# Side chains at a minibinder interface

The target is a bacterial Pleckstrin homology domain-containing protein from Heyndrickxia.

Target sequence, possibly a single domain: MAFFNTSAEDRYKKQIQEFLFDGETIEHVYGLAIDFVALTNKRLIFVDQSLLGKETGVVSIPYSRIDEIGIVKDKFWSMSDKIMITTKHDKHELKLLQGKDEALKFYNTLAKYIC

Starting binder sequence: SEELGERRARAVARYLRRRFRGVERTGPRNLVFTLEGIEFFILVNADSVDIAAIARKSKEEVERVAFNIGERIVRKFGYKAKNIYIDIYASPPN

Here is the predicted structure of the unmutated complex.
Amino acid sequence: MAFFNTSAEDRYKKQIQEFLFDGETIEHVYGLAIDFVALTNKRLIFVDQSLLGKETGVVSIPYSRIDEIGIVKDKFWSMSDKIMITTKHDKHELKLLQGKDEALKFYNTLAKYIC
Amino acid sequence: SEELGERRARAVARYLRRRFRGVERTGPRNLVFTLEGIEFFILVNADSVDIAAIARKSKEEVERVAFNIGERIVRKFGYKAKNIYIDIYASPPN
């Protein structure tokens, strides 16, 4: 029987360490099927490992640049819940795969930081 | 290196296409396919492989299929098992 690594959260945290500045801490990390999103005490960080094709993409959204957030709940499968993040020129849609309680935690954490 | 990861991804894709239908490359190191009602997303690096498995099924059922995929990749391409990362997103319907 092979011993595989199933600790995705710890791997994601290690992957973004080089992008953090002094005093920045990771509050939460959420997997998005290979991609992931992190909430720090300063910003939202998208790590895109599936869309750039050549390299890992890292996109930061300061909380002060977020105009509106929303949550769209799937009645039948909580792993299809979506978080909507609206900035001045863009709208970001996150399909959170972690289940209803974790999507709500993400939404509430994000709401706390943008207010 | 990223070039080695891209070569390995092509080799993994070719291998999986001989076994399964609908194996699609979505980027230089990225593969997707569905097997037994489970959506697989695979990122192939030179020394590691990430596998995400998503389904409206029990965790135990999804794990069995995902671990089988991981074992095939280890055996065929010589990855160390500790460098195969398997992330299970499984929940039966409400």
């Amino acid at each position: 029987m092979a011993f595989f690594n199933t600790s995705a959260e710890d791997r994601y945290k290690k992957q973004i360490q080089e992008f953090l500045f002094d005093g920045e801490t990771i509050e939460h990390v959420y997997g998005l099927a290979i991609d992931f999103v992190a909430l720090t005490n300063k910003r939202l960080i998208f790590v895109d490992q599936s869309l750039l094709g050549k390299e890992t993409g890292v996109v930061s959204i300061p909380y002060s640049r977020i105009d509106e957030i929303g949550i769209v709940k799937d009645k039948f499968w909580s792993m299809s819940d979506k978080i909507m993040i609206t900035t001045k020129h863009d709208k970001h849609e996150l399909k959170l795969l972690q289940g209803k309680d974790e999507a709500l935690k993400f939404y509430n954490t994000l709401a706390k930081y943008i207010c | 290196s990223e070039e080695l990861g891209e070569r390995r991804a092509r080799a993994v894709a070719r291998y999986l296409r001989r076994r399964f239908r609908g194996v699609e490359r979505t980027g230089p190191r990225n593969l997707v396919f569905t097997l037994e009602g489970i959506e697989f997303f695979i990122l192939v690096n030179a020394d590691s492989v990430d596998i995400a498995a998503i389904a409206r099924k029990s965790k135990e059922e999804v794990e069995r299929v995902a671990f089988n995929i991981g074992e095939r990749i280890v055996r065929k391409f010589g990855y160390k098992a500790k460098n195969i990362y398997i992330d299970i997103y499984a929940s039966p319907p409400n």

All structures here are computed rather than measured, and each outcome is a prediction drawn from the score of a modelled interface.

## The helices and the sheet

Problem: What does E71W do in the binder's second helix?

Solution: The prediction stays about level, and E71 is retained. Glutamate already rests against target F4. Tryptophan keeps that contact and also reaches target A2, with no evident benefit.

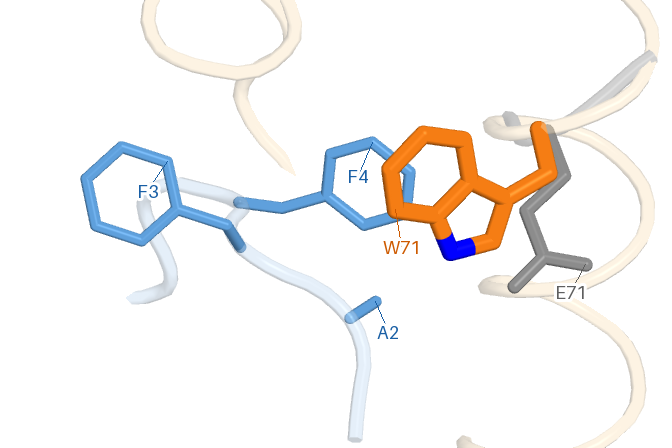
E71W beside target A2, F3 and F4, with the old side chain gray, the new one orange and target residues blue. These views use one predicted model apiece and draw its polar contacts as dashes; some don't hold up in repeat predictions, and the text doesn't count them.

Problem: How does Y85R fare on the binder's fifth strand?

Solution: It underperforms in silico and is dropped. Tyrosine lies against target N5 and R11, whereas the arginine variant cannot be placed reliably. Losing the ring and bringing a positive charge near R11 may both contribute.

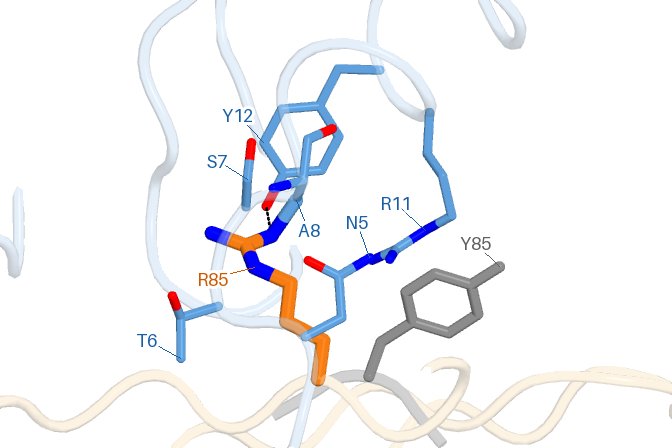
Y85R with target N5, R11 and their neighbours.

Problem: What follows from L43E on the binder's third strand?

Solution: The modelled interaction gets weaker, so L43 stays. Leucine contacts target I34 and Q49, while glutamate yields no dependable binding arrangement. A carboxylate is probably costly to bury beside the nonpolar I34.

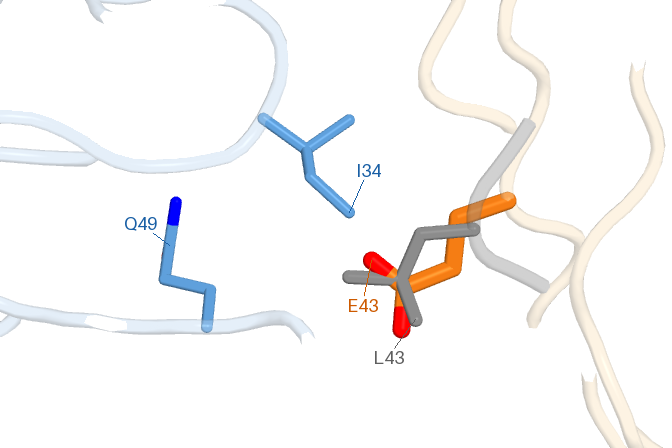
L43E with target I34 and Q49.

Problem: Does E2L, in the binder's first helix, change the prediction?

Solution: Hardly, and the working design remains the starting sequence. Glutamate touches target K54, but leucine finds no lasting partner. Binder N30 picks up a contact with target L51, which may offset the loss.

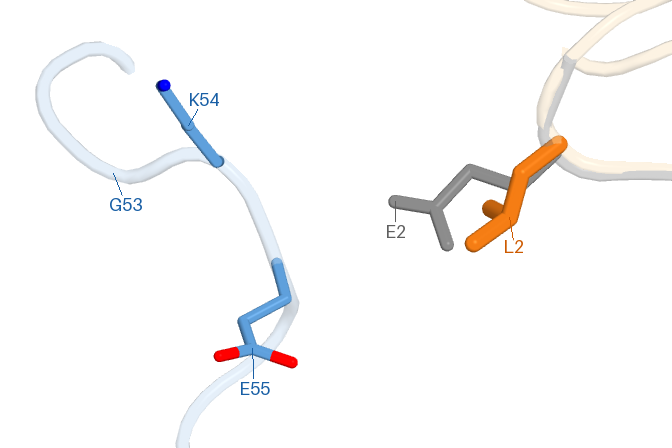
E2L with target G53, K54 and E55.

Problem: What happens when D50Q removes a charge from the binder's fourth strand?

Solution: The variant comes out ahead in the prediction and becomes the working design. A salt bridge to target R11 gives way to a hydrogen bond with target Y12 and packing against target I34. Binder I54 gains target A33, while binder A52 and Y89 lose target I34 and M79, respectively. The longer, neutral amide seems better suited to this partly polar, partly greasy patch.

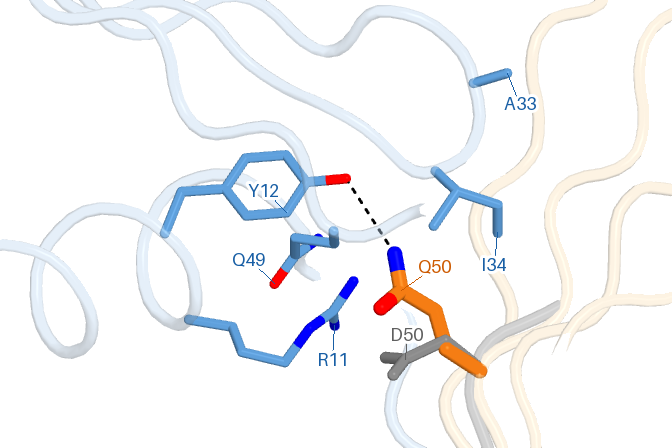
D50Q among target R11, Y12, A33, I34 and Q49.

Problem: How does an acid on the binder's fifth strand, Y85E, compare?

Solution: It is predicted to bind far more weakly and is set aside. Tyrosine's packing with target N5 and R11 is replaced by an uncertain placement of the binder. Since either charge does harm here, the ring probably matters more than charge pairing with R11.

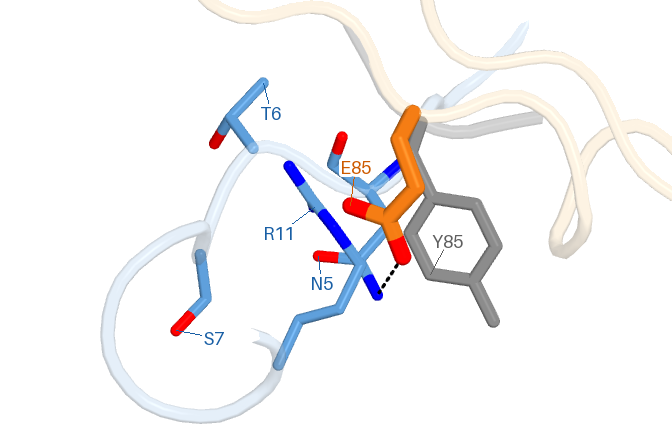
Y85E with target N5, T6, S7 and R11.

Problem: What is the effect of Y89T, further along that strand?

Solution: This substitution is far inferior by the score, so Y89 remains. Tyrosine leans on target L97, and the threonine variant gives no trustworthy model of the complex. A short, branched side chain presumably cannot span the same gap.

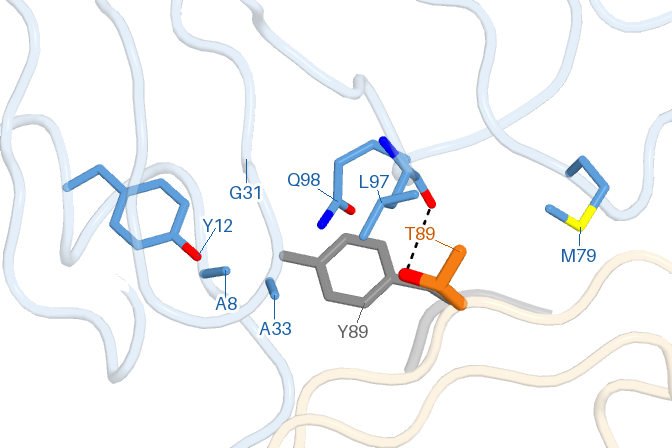
Y89T with target Y12, G31, M79, L97 and nearby residues.

## The third strand and the first helix

Problem: Does trimming the binder's third strand with I42V matter?

Solution: The round is roughly a tie in silico, and I42 stays. Both side chains only graze target I34, so the missing carbon probably contributes little to the interface.

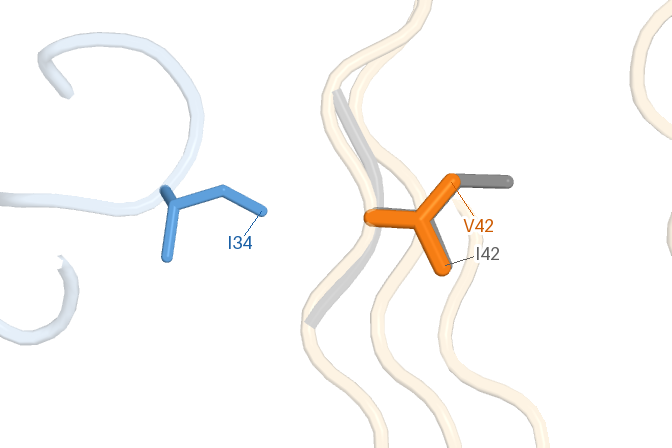
I42V near target I34.

Problem: What about F41H, one binder position earlier?

Solution: It outperforms the working design in silico and is carried forward. Histidine covers target A33 and I34 as phenylalanine does, and binder Q50 gains a hydrogen bond to the backbone of target I34. A smaller, more polar ring may preserve the packing while letting that glutamine settle.

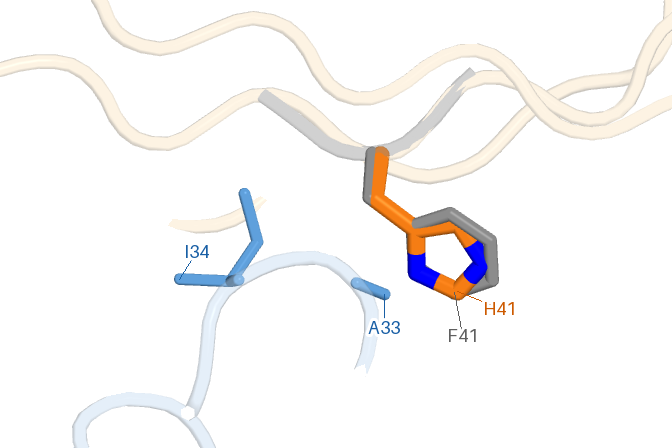
F41H with target A33 and I34.

Problem: How does E2H fare in the binder's first helix?

Solution: The modelled interaction gets stronger, and H2 joins the working design. Like glutamate, histidine lies against target K54, but now binder E6 forms a salt bridge with that lysine. Removing a competing acid while keeping the contact may explain the gain, since leucine in the earlier round removes both.

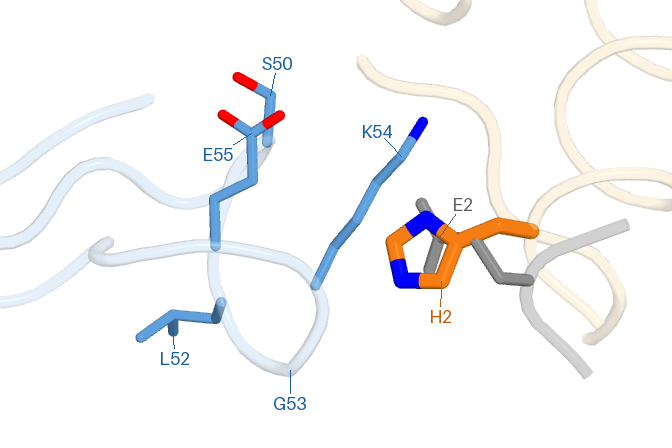
E2H with target K54 and neighbouring S50, L52, G53 and E55.

Problem: What does a small polar side chain, H41S, do on the binder's third strand?

Solution: It comes out behind in the prediction, so H41 is kept. Histidine meets target A33 and I34, but serine reaches only I34. Polarity alone apparently cannot stand in for the ring.

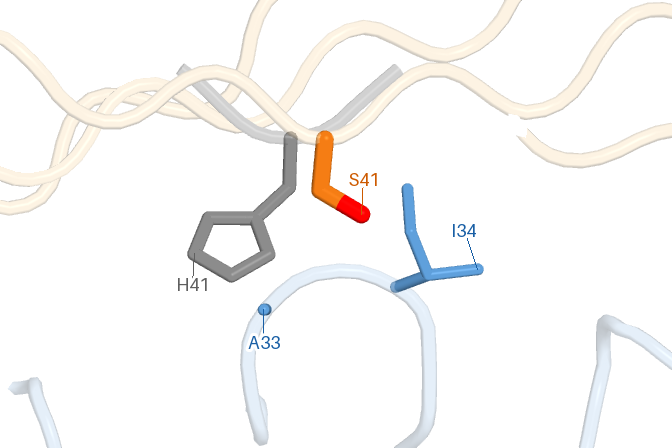
H41S with target A33 and I34.

## The second helix and the middle of the sheet

Problem: What happens when G70I adds a side chain to the binder's second helix?

Solution: The modelled interaction gets much weaker, and glycine stays. Isoleucine presses against target F4, which glycine only skims. Binder I84 gains a hydrogen bond from its backbone to target N5, but binder F67 loses target T6. The added bulk may disturb an already close fit, so a new contact need not help.

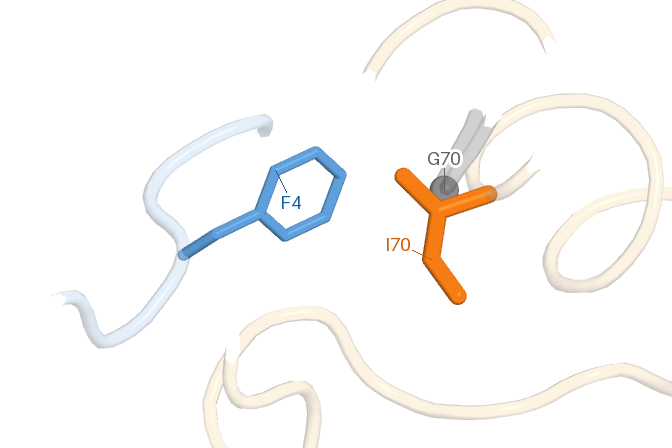
G70I beside target F4.

Problem: How does the aliphatic substitution H41L compare on the binder's third strand?

Solution: It underperforms by a wide margin in silico and is discarded. Leucine holds target I34 but loses A33. Binder H2 and E6 both let go of target K54, and binder R29 loses its hydrogen bond to the target S50 backbone. New contacts from binder N30 to the target Q49 backbone and binder Y89 to target A33 do not compensate. The flat ring may help align the wider interface.

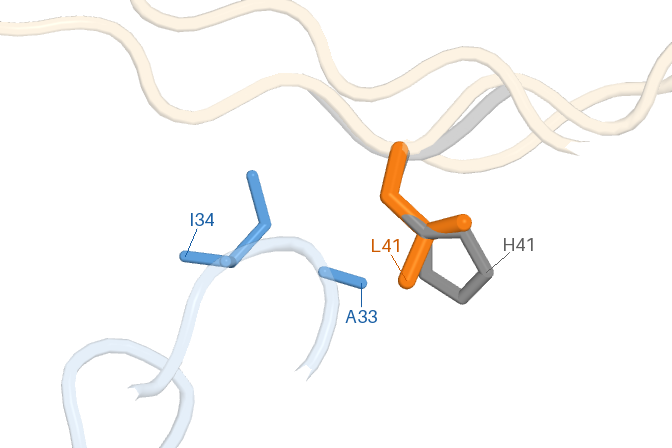
H41L with target A33 and I34.

Problem: What comes of L43M on the same strand?

Solution: The variant is predicted to bind more weakly, leaving L43 in place. Methionine retains target I34 and Q49 but misses S50, which leucine reaches in the working design. Binder R29 also parts from target S50, and binder H2 from target K54. Leucine's branched shape appears to count alongside its hydrophobicity.

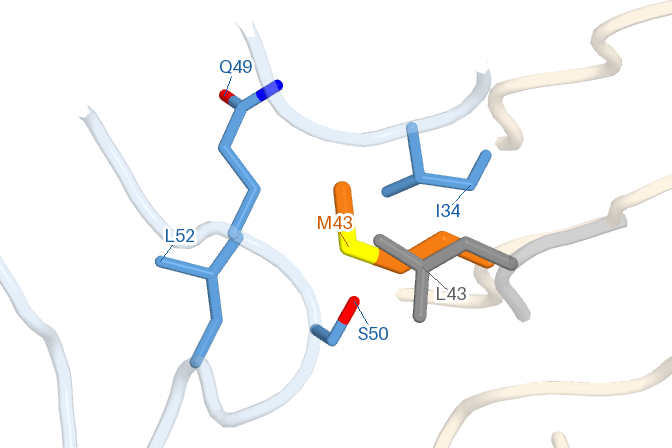
L43M with target I34, Q49, S50 and L52.

## The fourth and fifth strands and an adjoining loop

Problem: What does A55W do on the binder's fourth strand?

Solution: It falls far behind in the prediction, so A55 remains. Alanine brushes target W77 and M79, whereas tryptophan makes no consistent contact. Binder Y89 gains target A33, but binder E6 loses its salt bridge to target K54 and binder R29 releases target S50. These distant changes suggest that the large ring shifts how the binder sits.

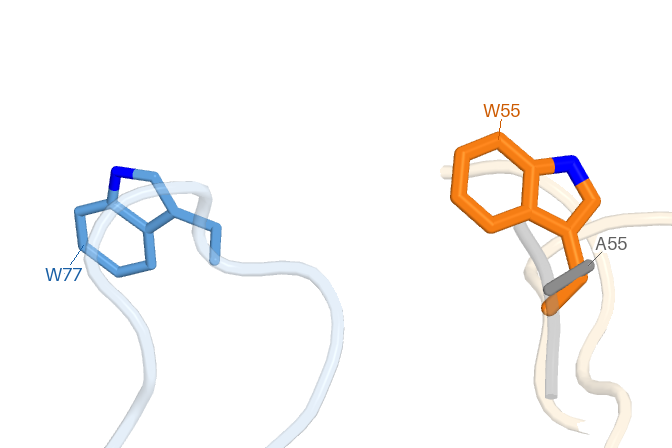
A55W near target W77.

Problem: Does R56K, in the adjoining binder loop, make a difference?

Solution: The two are about equal by the score, and R56 is retained. Lysine still lies along target W77 but lacks arginine's hydrogen bond to the target F76 backbone. Binder S91 trades packing against target W77 for a backbone hydrogen bond to it, perhaps balancing the change.

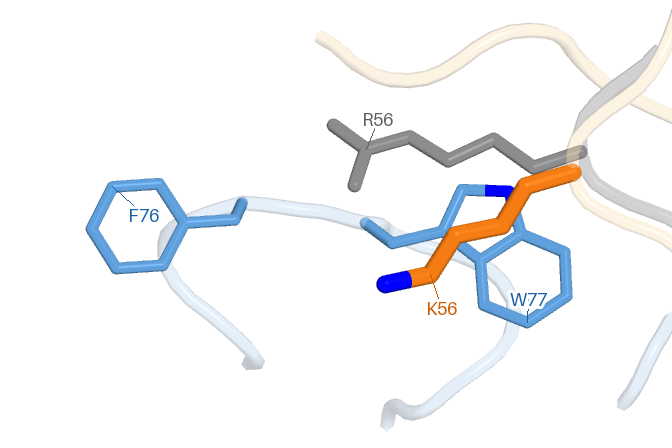
R56K with target F76 and W77.

Problem: How does I54T fare on the binder's fourth strand?

Solution: Predicted binding is much weaker, and I54 stays. Both residues touch target L97, but with threonine, binder R56 and S91 stop packing against target W77, and the bridge from binder E6 to target K54 breaks. Binder Y89 gains a hydrogen bond to target Y12 and contact with target Q98. A smaller, polar residue probably supports this hydrophobic patch poorly.

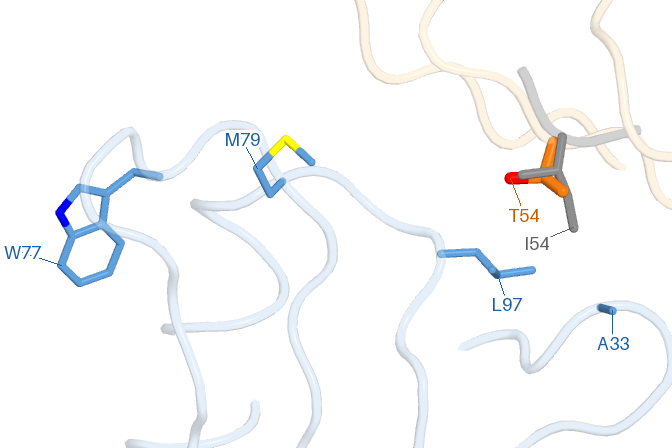
I54T among target A33, W77, M79 and L97.

Problem: What is the result of Y85S on the binder's fifth strand?

Solution: It is inferior by the score and is not adopted. Serine touches target N5 and R11 just as tyrosine does, so the direct partners do not explain the drop. Binder K82 loses its backbone hydrogen bond to target N5, and binder R29 its packing against target S50. The ring may steady the surrounding interface, consistent with the arginine and glutamate results.

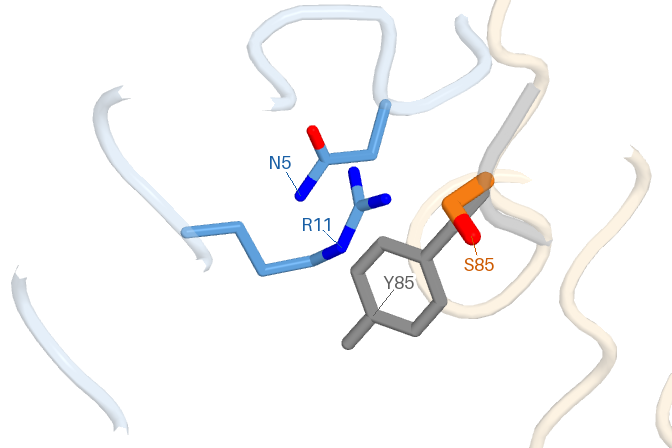
Y85S with target N5 and R11.

## The whole interface

The best design in the series combines D50Q, F41H and E2H, and it is predicted to bind far more tightly than the start.

Its sequence: SHELGERRARAVARYLRRRFRGVERTGPRNLVFTLEGIEFHILVNADSVQIAAIARKSKEEVERVAFNIGERIVRKFGYKAKNIYIDIYASPPN

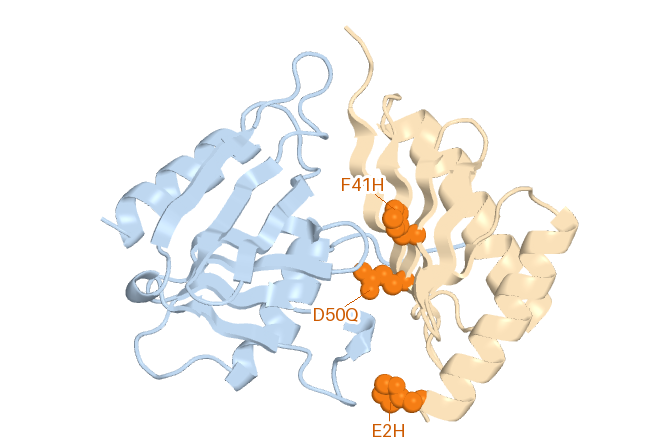
The final complex, with the target pale blue, the binder pale orange and the side chains from E2H, F41H and D50Q as orange spheres.

Around target A33 and I34, the predictions favor a small polar ring at binder position 41, leucine at 43 and a neutral amide at 50. Beside target K54, they favor binder H2, with E6 supplying the salt bridge. Near target L97, they prefer the binder's hydrophobic I54 and aromatic Y89, while either arginine or lysine at binder position 56 can lie against target W77.

Along the target's N-terminal segment, the models pair the backbones of binder I84 and I86 with target N5 and gather binder F67, E71 and A81 around target F4. Binder D87 engages target R11 and Y12, and tyrosine is preferred over every alternative tried at binder position 85.

The predictions disfavor bulk at binder positions 55 and 70, charge at 85, an acid or methionine at 43, threonine at 54, and loss of the rings at 41, 85 and 89. Overall, they favor side chains that fit their own patch while leaving the rest of the interface seated.